Nanobody substitutions against a DUF1579 domain-containing protein

The starting design is a nanobody that sits with all three CDR loops against a DUF1579 domain-containing protein from the FCB group. Nothing here is measured: structures and binding effects alike are computed predictions.

Target: MHKHKAGPIFVALVVWLGWSATSAEARERIEFESVHINMVTSFDTLIVGDNADRFIALMRAQGAGRRISGPVEPPYSIEIWGTGDYADGMGEETGYGKFIFEDGSAFFEEWTGTAQNNRAVGTAIYYDGSGRFEGMTGGSNWDCTSMGDRFSCDVEGWIEVP

Starting nanobody: QVQLQESGGGLVQAGGSLRLSCAASGNIFYGGPVGWYRQAPGKEREFVAGIGKYNTVYADSVKGRFTISRDNAKNTVYLQMNSLKPEDTAVYYCAAGTFSGGFKYWGQGTQVTVSS

Folding the sequences together gives this model.
């Protein structure tokens, strides 16, 4: 039988007890693919041990990014700070990046990855957004190939903005 | 991408000196360290000296006799070899890495022959 009536008292109890359904803030999830082209501006090495195939390094790079899928963006600028520990043609790398968009909105990333034979692959976590990215979260998978002092990265990422 | 060319080899008497050069077609200092290696007939290639941004390293057999240096403006690495001995006779190669590690680029080599 009876549907319990959501009458004034029950609606008031539902309203008075509150609508208990949580109204989670909607966060817009944006997925994208990008290509980043960067140029190494410094790669400062310190050789470890008795030969030159083990070293640690500090890297700077700068570049630009372009969306290839997802919401359209004008090209954006990229700045990269990195460090790595390399041996026997392989390395463990970590660092940071900053992306600045045409309207001046920006966000940072913290990335980590592994390098081997002119290729590096890894992940990133996005943070510290400003402008239209204020309060954003996000991350990416990235896959880079070096070409002399330049490297090209395929990036698959996502952003959530409040 | 980067091509390396050694020069400066030749015939020299024991106790003499030679200076090897490694000229690069691209900027080798935005990659890993640059190294000199050598290979004598019938032997495996062995490390001689290496140079990074902040330091140099040498094989024990050449310490005090060989000096590695670089000229960033000329995109060139040098190996000054003093007090040469017959056992230094070998083909000398320079090698450069990428910023992802490992030695990817090698020169064709230059012969050094030290007569007794």
């Amino acid at each position: 039988m009876h549907k319990h009536k959501a009458g004034p008292i029950f609606v008031a109890l539902v309203v008075w007890l509150g609508w208990s359904a949580t109204s989670a803030e909607a966060r817009e999830r944006i997925e994208f693919e990008s290509v980043h082209i960067n140029m190494v501006t410094s790669f400062d090495t310190l050789i470890v041990g008795d030969n030159a195939d083990r070293f640690i390094a500090l890297m700077r790079a700068q570049g630009a990014g372009r969306r290839i899928s997802g919401p359209v963006e004008p090209p954006y600028s990229i700045e990269i700070w990195g460090t790595g520990d390399y041996a026997d043609g392989m390395g463990e790398e970590t660092g940071y990046g900053k992306f600045i968009f045409e309207d001046g909105s920006a966000f940072f990333e913290e990335w980590t990855g592994t390098a081997q034979n002119n290729r590096a692959v890894g992940t990133a976590i996005y943070y510290d957004g400003s402008g239209r990215f204020e309060g954003m979260t996000g991350g990416s998978n990235w896959d880079c190939t070096s070409m002399g002092d330049r490297f090209s990265c395929d990036v698959e990422g996502w952003i959530e903005v409040p | 991408q980067v091509q390396l060319q050694e020069s400066g080899g030749g015939l020299v008497q024991a106790g003499g000196s030679l200076r090897l050069s490694c000229a690069a077609s691209g900027n080798i200092f935005y990659g890993g360290p640059v190294g000199w290696y050598r290979q004598a007939p019938g032997k495996e290639r062995e490390f001689v000296a290496g140079i990074g941004k902040y330091n140099t390293v040498y094989a024990d057999s050449v310490k005090g006799r060989f000096t590695i240096s670089r000229d960033n403006a000329k995109n060139t690495v040098y190996l000054q070899m003093n007090s040469l001995k017959p056992e230094d006779t070998a083909v000398y190669y320079c090698a450069a890495g990428t910023f992802s590690g490992g030695f990817k680029y090698w020169g064709q080599g230059t012969q050094v022959t030290v007569s007794s």

Numbering is sequential along each chain and follows no antibody scheme. In CDR2, K53, Y54 and N55 lie along target strand D44–I47 and hydrogen-bond to its backbone. In CDR1, Y30 rests near target V40, and P33 against target T45, I47 and F55. CDR3 sets F99 among target V40, F43, S146 and F151. Each step modifies the reference, the best design so far, beginning with this one.

1. Q: K53 forms a salt bridge with target D44, while G31, G32 and G50 only graze the target. What does G31S+G32E+G50F+K53E do? A: The predicted effect is strongly negative, and no reliable pose emerges. Glutamate may repel target D44, or larger side chains may not fit at the glycine sites; the substitutions cannot be judged separately.

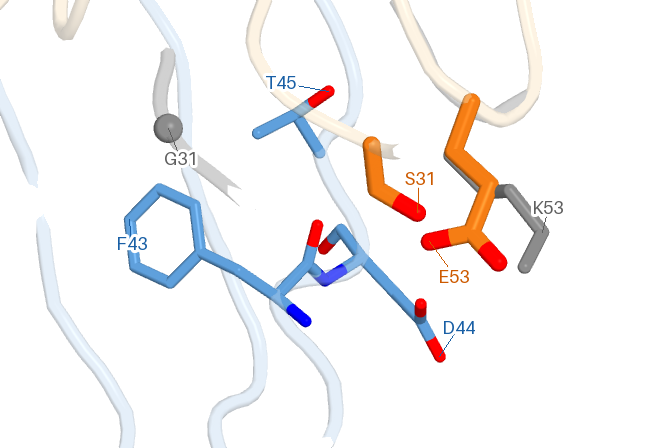
K53E and G31S overlaid on the reference pose, with old side chains gray, new ones orange and target F43, D44 and T45 blue. The close-ups each come from a single predicted structure, whose polar contacts are dashed; the text follows the consensus of the predictions, so the two can differ.

2. Q: F29, I51 and Y58 touch the target lightly, and G101 skims target F55, Y86 and G89. How does F29L+I51V+Y58I+G101L fare? A: Its predicted effect is negative. L101 reaches target N118, but K53 loses a hydrogen bond to target T45, and Y30 and V57 lose some packing. These losses may outweigh the gains.

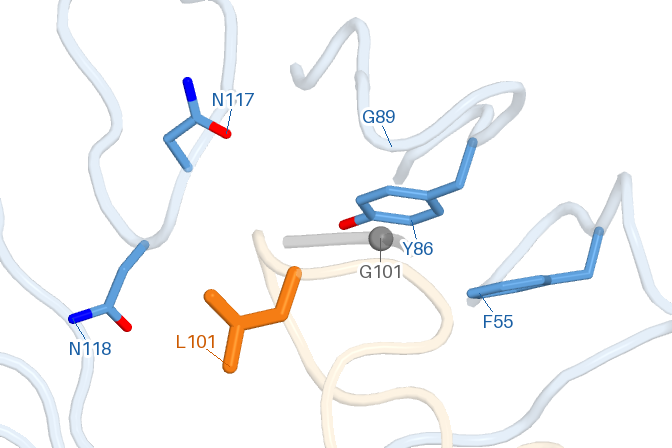
G101L among target F55, Y86, G89 and N118.

3. Q: F99 lies against target V40, F43, S146 and F151, and K104 against target N118. What follows from F99Y+K104D? A: The prediction is essentially neutral, so the reference stays. Y99 keeps that packing and hydrogen-bonds to the backbone of target G148 and R150; D104 bonds to target N118. Y30 loses packing, perhaps offsetting the new bonds.

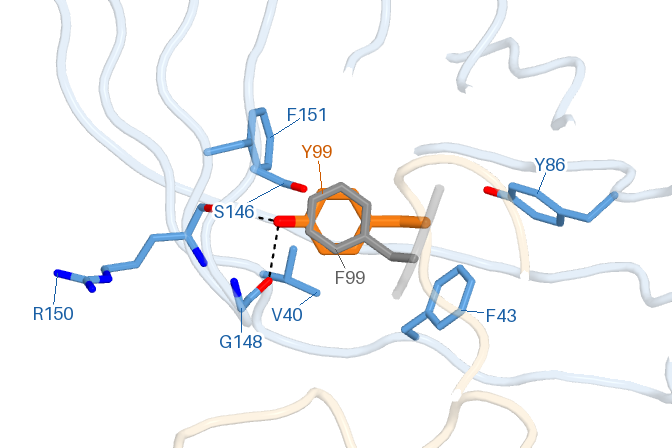
F99Y with target V40, F43, G148, R150 and F151.

4. Q: G50, I51 and G52 brush target I47, while Y54 contacts target D44 and L46 and pairs backbones with target T45. What about G50A+I51T+G52P+Y54F? A: A large negative effect is predicted, with no dependable pose. Proline could distort the CDR2 backbone pairing, though any of these substitutions might contribute.

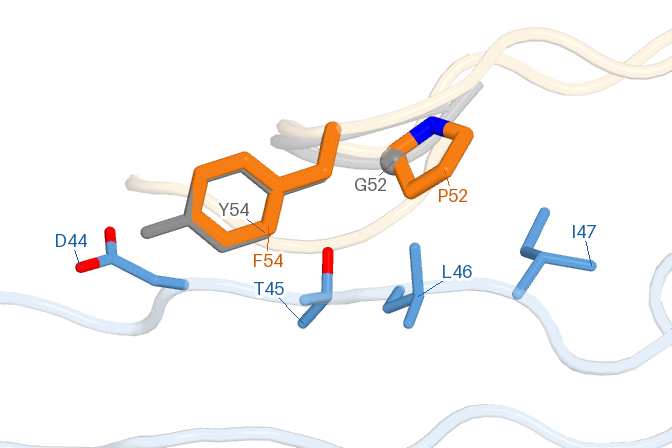
Y54F and G52P beside target D44 through I47.

5. Q: In CDR3, F103 rests against target A52. What happens with F103L alone? A: The predicted effect is positive, and this becomes the reference. Leucine contacts both target A52 and D53, while binder G31, G32 and Y37 gain hydrogen bonds to the target. The smaller, more flexible hydrophobic side chain probably lets the nanobody settle more closely.

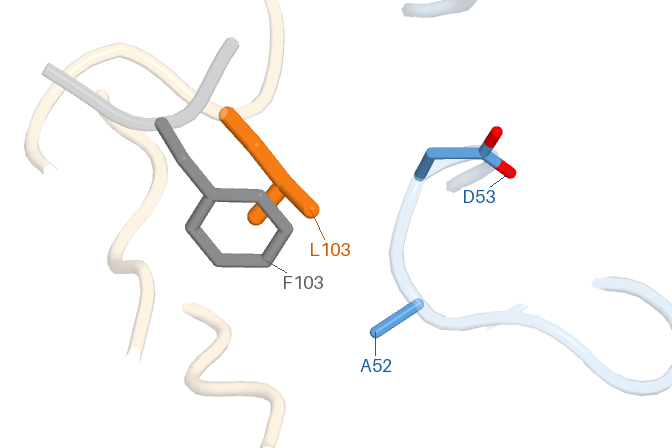
F103L beside target A52 and D53.

6. Q: G101 lies loosely near target Y86 and M90, and L103 contacts target A52 and D53. How does G101K+L103T compare? A: It comes out negative in the prediction. K101 forms a salt bridge with target E93, but T103 has no lasting contact, and the hydrogen bonds from step 5 disappear. Short, polar threonine may be a poor replacement for leucine.

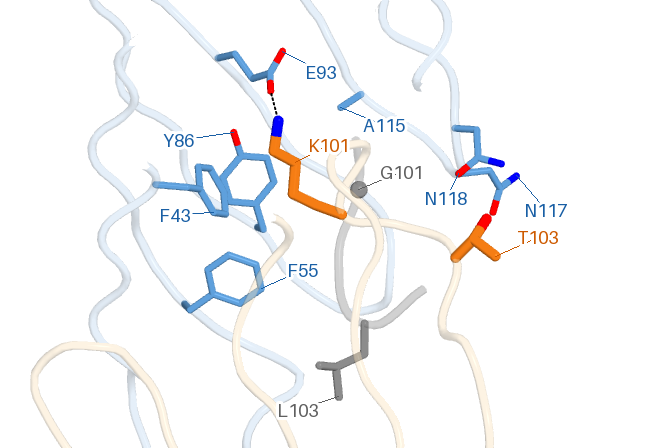
G101K and L103T with target F43, Y86 and E93.

7. Q: In CDR1, F29 has no consistent contact, and G32 shares a backbone hydrogen bond with target F43. What does F29Y+G32T bring? A: The predicted effect is negative. Y29 stays unengaged, and T32 only grazes target F43 and T45, without the bond. Threonine's branching may hinder the loop's approach.

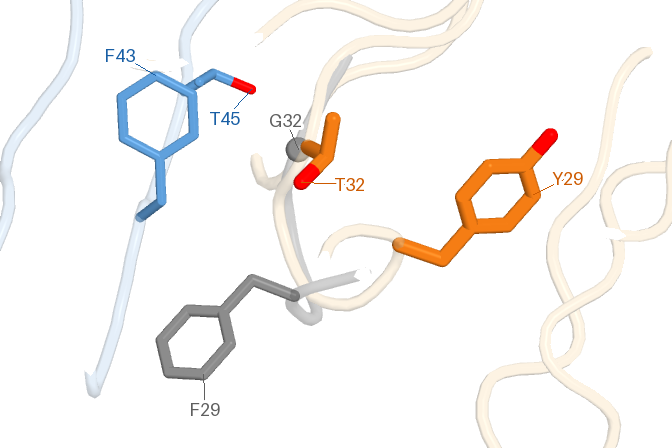
F29Y and G32T near target F43 and T45, with the reference overlaid on the new pose.

8. Q: P33 contacts target T45 and F55, F99 sits against target F43 and F151, and I51 and G101 make glancing contacts. Where does P33S+I51G+F99W+G101V lead? A: To a strongly negative predicted effect. W99 touches a wider area, including target M59, E93 and W111, yet G31, Y37 and S100 each lose an existing hydrogen bond. The bulky indole may displace its surroundings, though it is not tested alone.

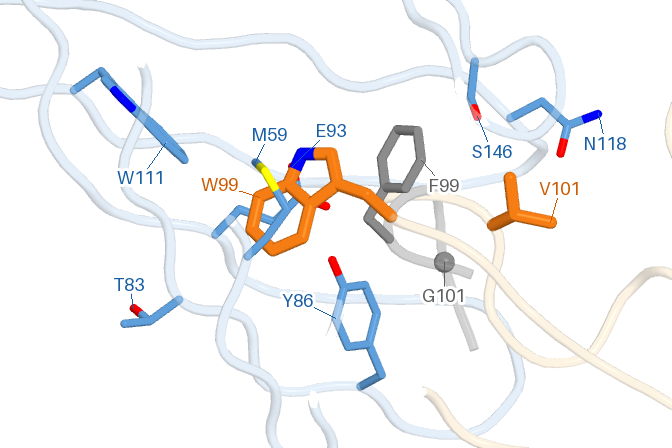
F99W and G101V with target M59, E93, W111 and N118.

9. Q: K53 lies against target D44 and bonds through its backbone to target T45; Y105 skims target N118 and G148. What results from K53S+Y105L? A: A positive effect is predicted, and both substitutions enter the reference. S53 keeps the backbone bonds and adds one from its hydroxyl to the backbone of target T45. L105 makes no stable contact, so serine seems the likelier contributor, although hydrogen bonds also rearrange elsewhere.

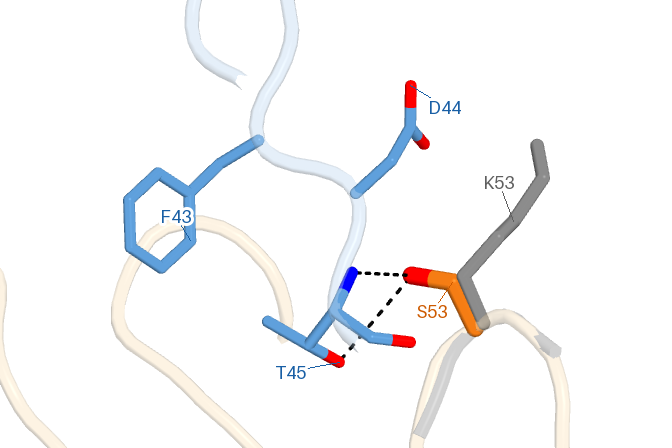
K53S beside target F43, D44 and T45.

10. Q: F29 and G32 brush target F43, P33 contacts target T45, I47 and F55, and L105 is unengaged. How does F29P+G32S+P33V+L105Y fare? A: Its predicted effect is positive, making it the reference. P29 nestles against target V40, F43 and D149, and N27 pairs backbones with target D149. V33 keeps proline's contacts, S32 touches lightly, and the restored Y105 hydrogen-bonds to target N118. Relocating the proline may shape CDR1 to suit this surface, but no substitution is isolated.

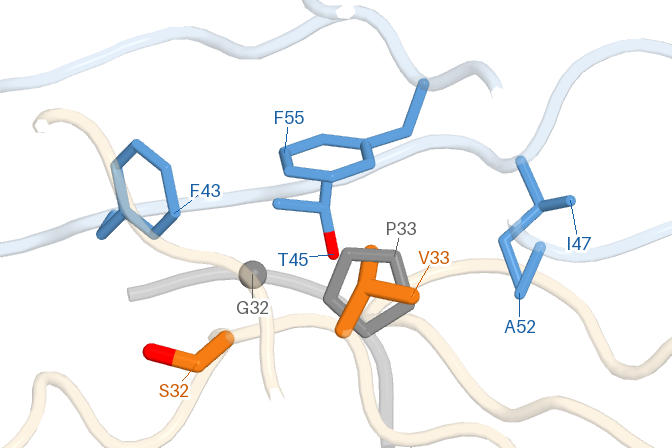
P33V and G32S with target F43, T45, I47 and F55.

11. Q: Y54 rests on target D44 and L46 and pairs backbones with target T45. What does Y54L do? A: The predicted effect is about neutral, and tyrosine stays. Leucine keeps the backbone bond and contacts target T45 and L46, while S53 loses some contact with target T45. The aromatic ring appears dispensable here.

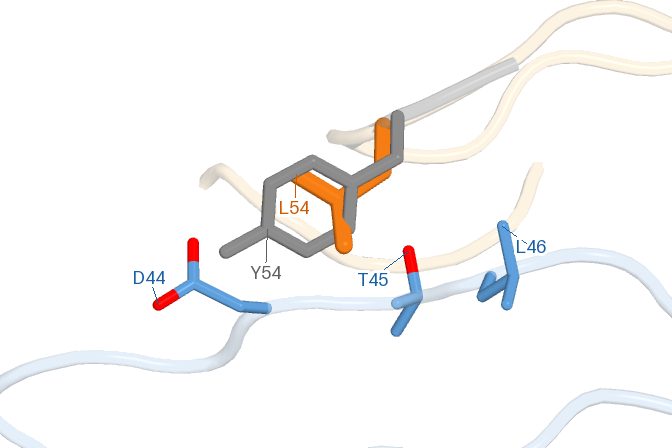
Y54L beside target D44, T45 and L46.

12. Q: P29 contacts target V40, F43 and D149; G101 pairs backbones with target M90, which G102 grazes; L103 meets target D53. What about P29V+G101W+G102Y+L103S? A: The prediction is negative. V29 keeps proline's partners, W101 spreads toward target C144 and F151, Y102 meets target G89 and M90, and S103 bonds to target N118. Losing the G101 backbone bond and an S100 bond to target N118 may cost more than this adds.

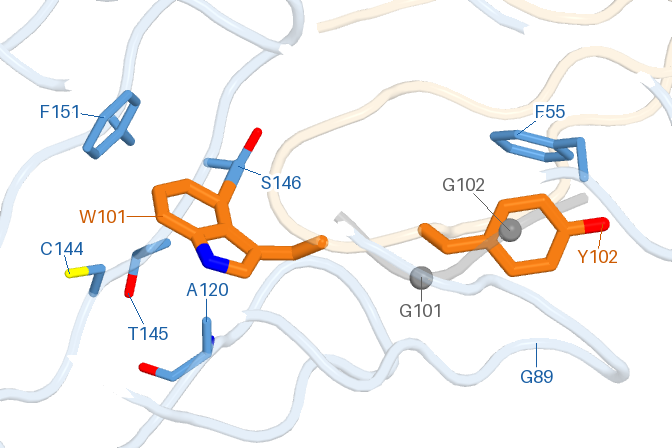
G101W and G102Y with target G89, A120, C144 and F151.

13. Q: G31 and G101 bond through their backbones to target T45 and M90 respectively, G50 skims target I47 and A52, and L103 contacts target D53. What follows from G31R+G50K+G101I+L103M? A: The predicted effect is large and negative. The pose shifts: R31 pairs with target E93 and K50 bonds to target A52, but I101 and M103 are disengaged, and N27 leaves target D149. The long side chains may not fit the previous arrangement.

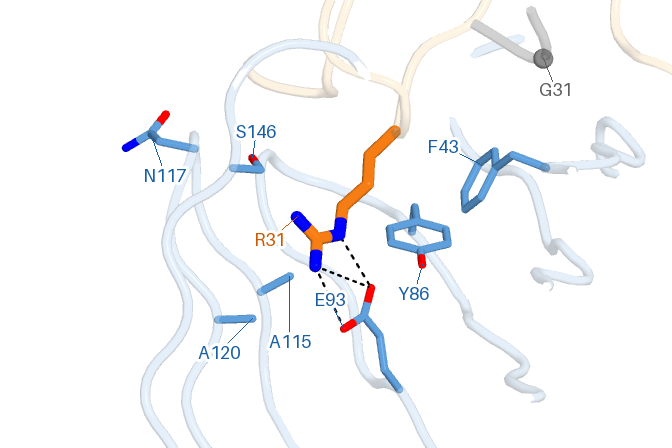
G31R with target F43, Y86, E93 and A115, the reference overlaid on the new pose.

14. Q: G50 lies near target I47, while S53, S100 and G101 hydrogen-bond to target T45, N118 and M90 respectively. How does G50D+S53A+S100A+G101R compare? A: The prediction is strongly negative, and the nanobody cannot be placed reliably. Removing the serine hydroxyls and putting charges at glycine sites are both plausible causes.

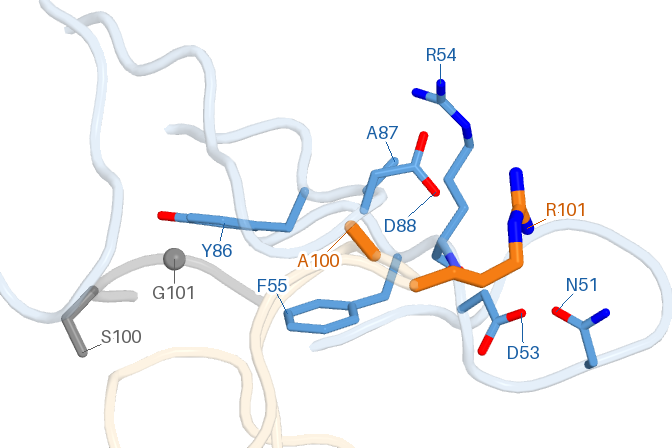
G101R and S100A overlaid on the reference pose, near target D53, F55 and Y86.

15. Q: In CDR2, G52 makes only faint contact with target T45 and I47. What happens with G52R alone? A: A strongly negative effect is predicted, again without a trustworthy pose. Glycine probably supplies the clearance or backbone shape that strand pairing needs, which would also fit the G52P variant in step 4.

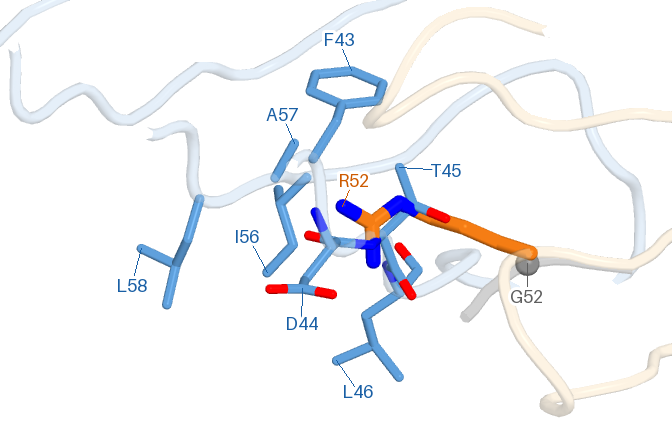
G52R overlaid on the reference pose beside target F43 through L46.

16. Q: P29 contacts target V40, F43 and D149, while N55 lies along target L46 and I47, bonding to the latter's backbone. What does P29Q+N55I bring? A: The predicted effect is strongly negative. Q29 keeps proline's partners, but isoleucine cannot make asparagine's hydrogen bond, and Y54 loses its backbone bond to target T45. This suggests loosened CDR2 pairing, without ruling out a contribution from P29Q.

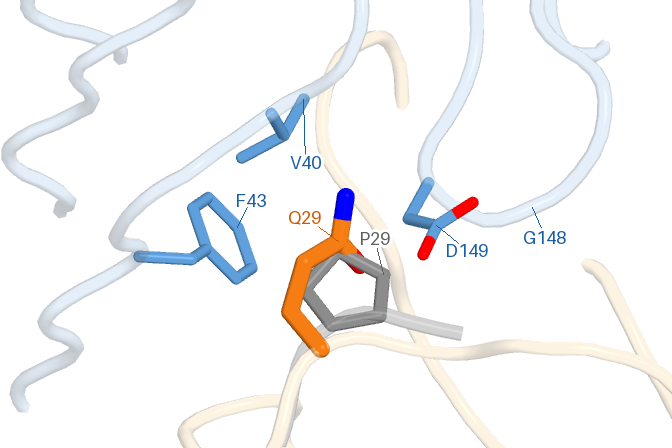
P29Q with target V40, F43 and D149.

17. Q: The backbone of G31 hydrogen-bonds to target T45. How does G31R fare by itself? A: Its predicted effect is negative. Arginine forms a salt bridge with target D149 and bonds to target T41, but the original bond goes, and N27 and P29 lose packing. The new interactions seem to pull CDR1 out of position.

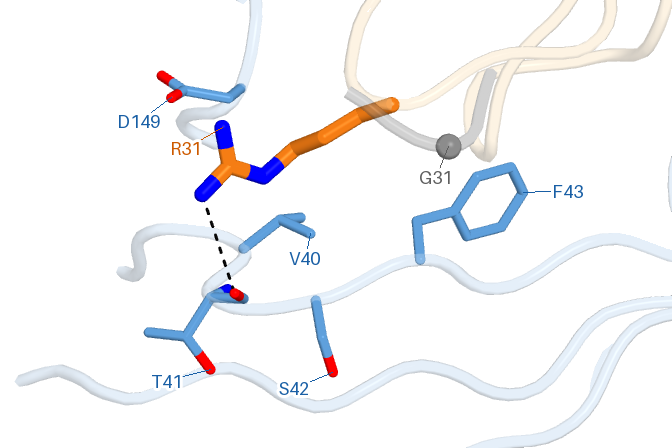
G31R with target V40, T41, F43 and D149.

18. Q: In CDR3, T98 grazes target F43, F55 and Y86, and S100 bonds to target N118 through both backbone and side chain. What results from T98V+S100R? A: The prediction is negative. V98 touches lightly, while R100 forms a salt bridge with target E93 and reaches target W142 and F151. Serine's side-chain bond and the G101 bond to target M90 vanish; those losses, plus the cost of burying charge, may dominate.

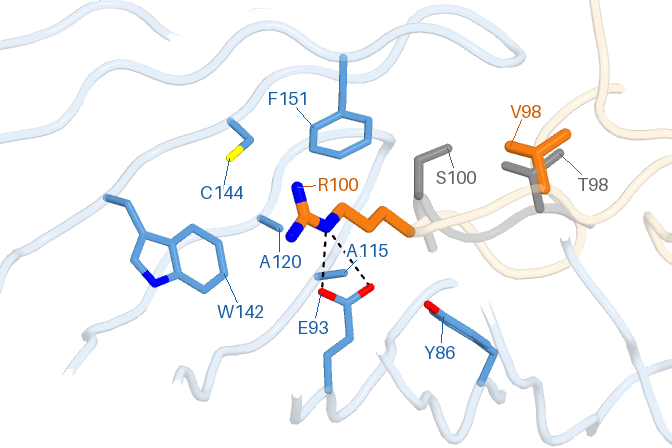
S100R and T98V with target Y86, E93, W142 and F151.

The best design overall comes from step 10. It carries F29P+G32S+P33V+K53S+F103L, with a large positive predicted effect relative to the start and a confidently modelled interface.

Final nanobody: QVQLQESGGGLVQAGGSLRLSCAASGNIPYGSVVGWYRQAPGKEREFVAGIGSYNTVYADSVKGRFTISRDNAKNTVYLQMNSLKPEDTAVYYCAAGTFSGGLKYWGQGTQVTVSS

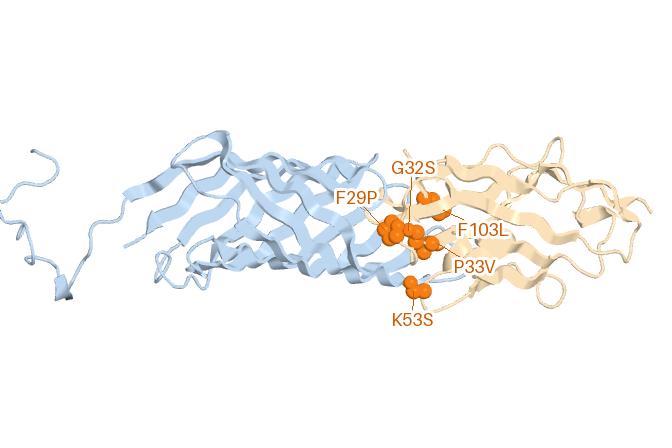
The final complex, with the target pale blue, the nanobody pale orange and side chains differing from the start as orange spheres.

Against this target, the predictions favor a CDR2 hydrogen-bonded along target D44–I47, with glycine at binder position 52, serine at 53, tyrosine or leucine at 54 and asparagine at 55. They favor compact hydrophobic CDR1 residues, P29 and V33, against target V40, F43, I47 and F55. In CDR3 they favor a phenylalanine-sized ring at 99 against target F43 and F151, hydroxyls at 100 and 105 for target N118, and leucine at 103 beside target D53. Many of these preferences rest on grouped substitutions, so they are inferences.

The predictions disfavor every tested variant that replaces binder G31, G50, G52 or G101, although only G31R and G52R are isolated. Avoid trading backbone hydrogen bonds for extra bulk or a salt bridge to target E93 or D149: a close backbone fit appears to count for more in predicted binding than a larger contact area.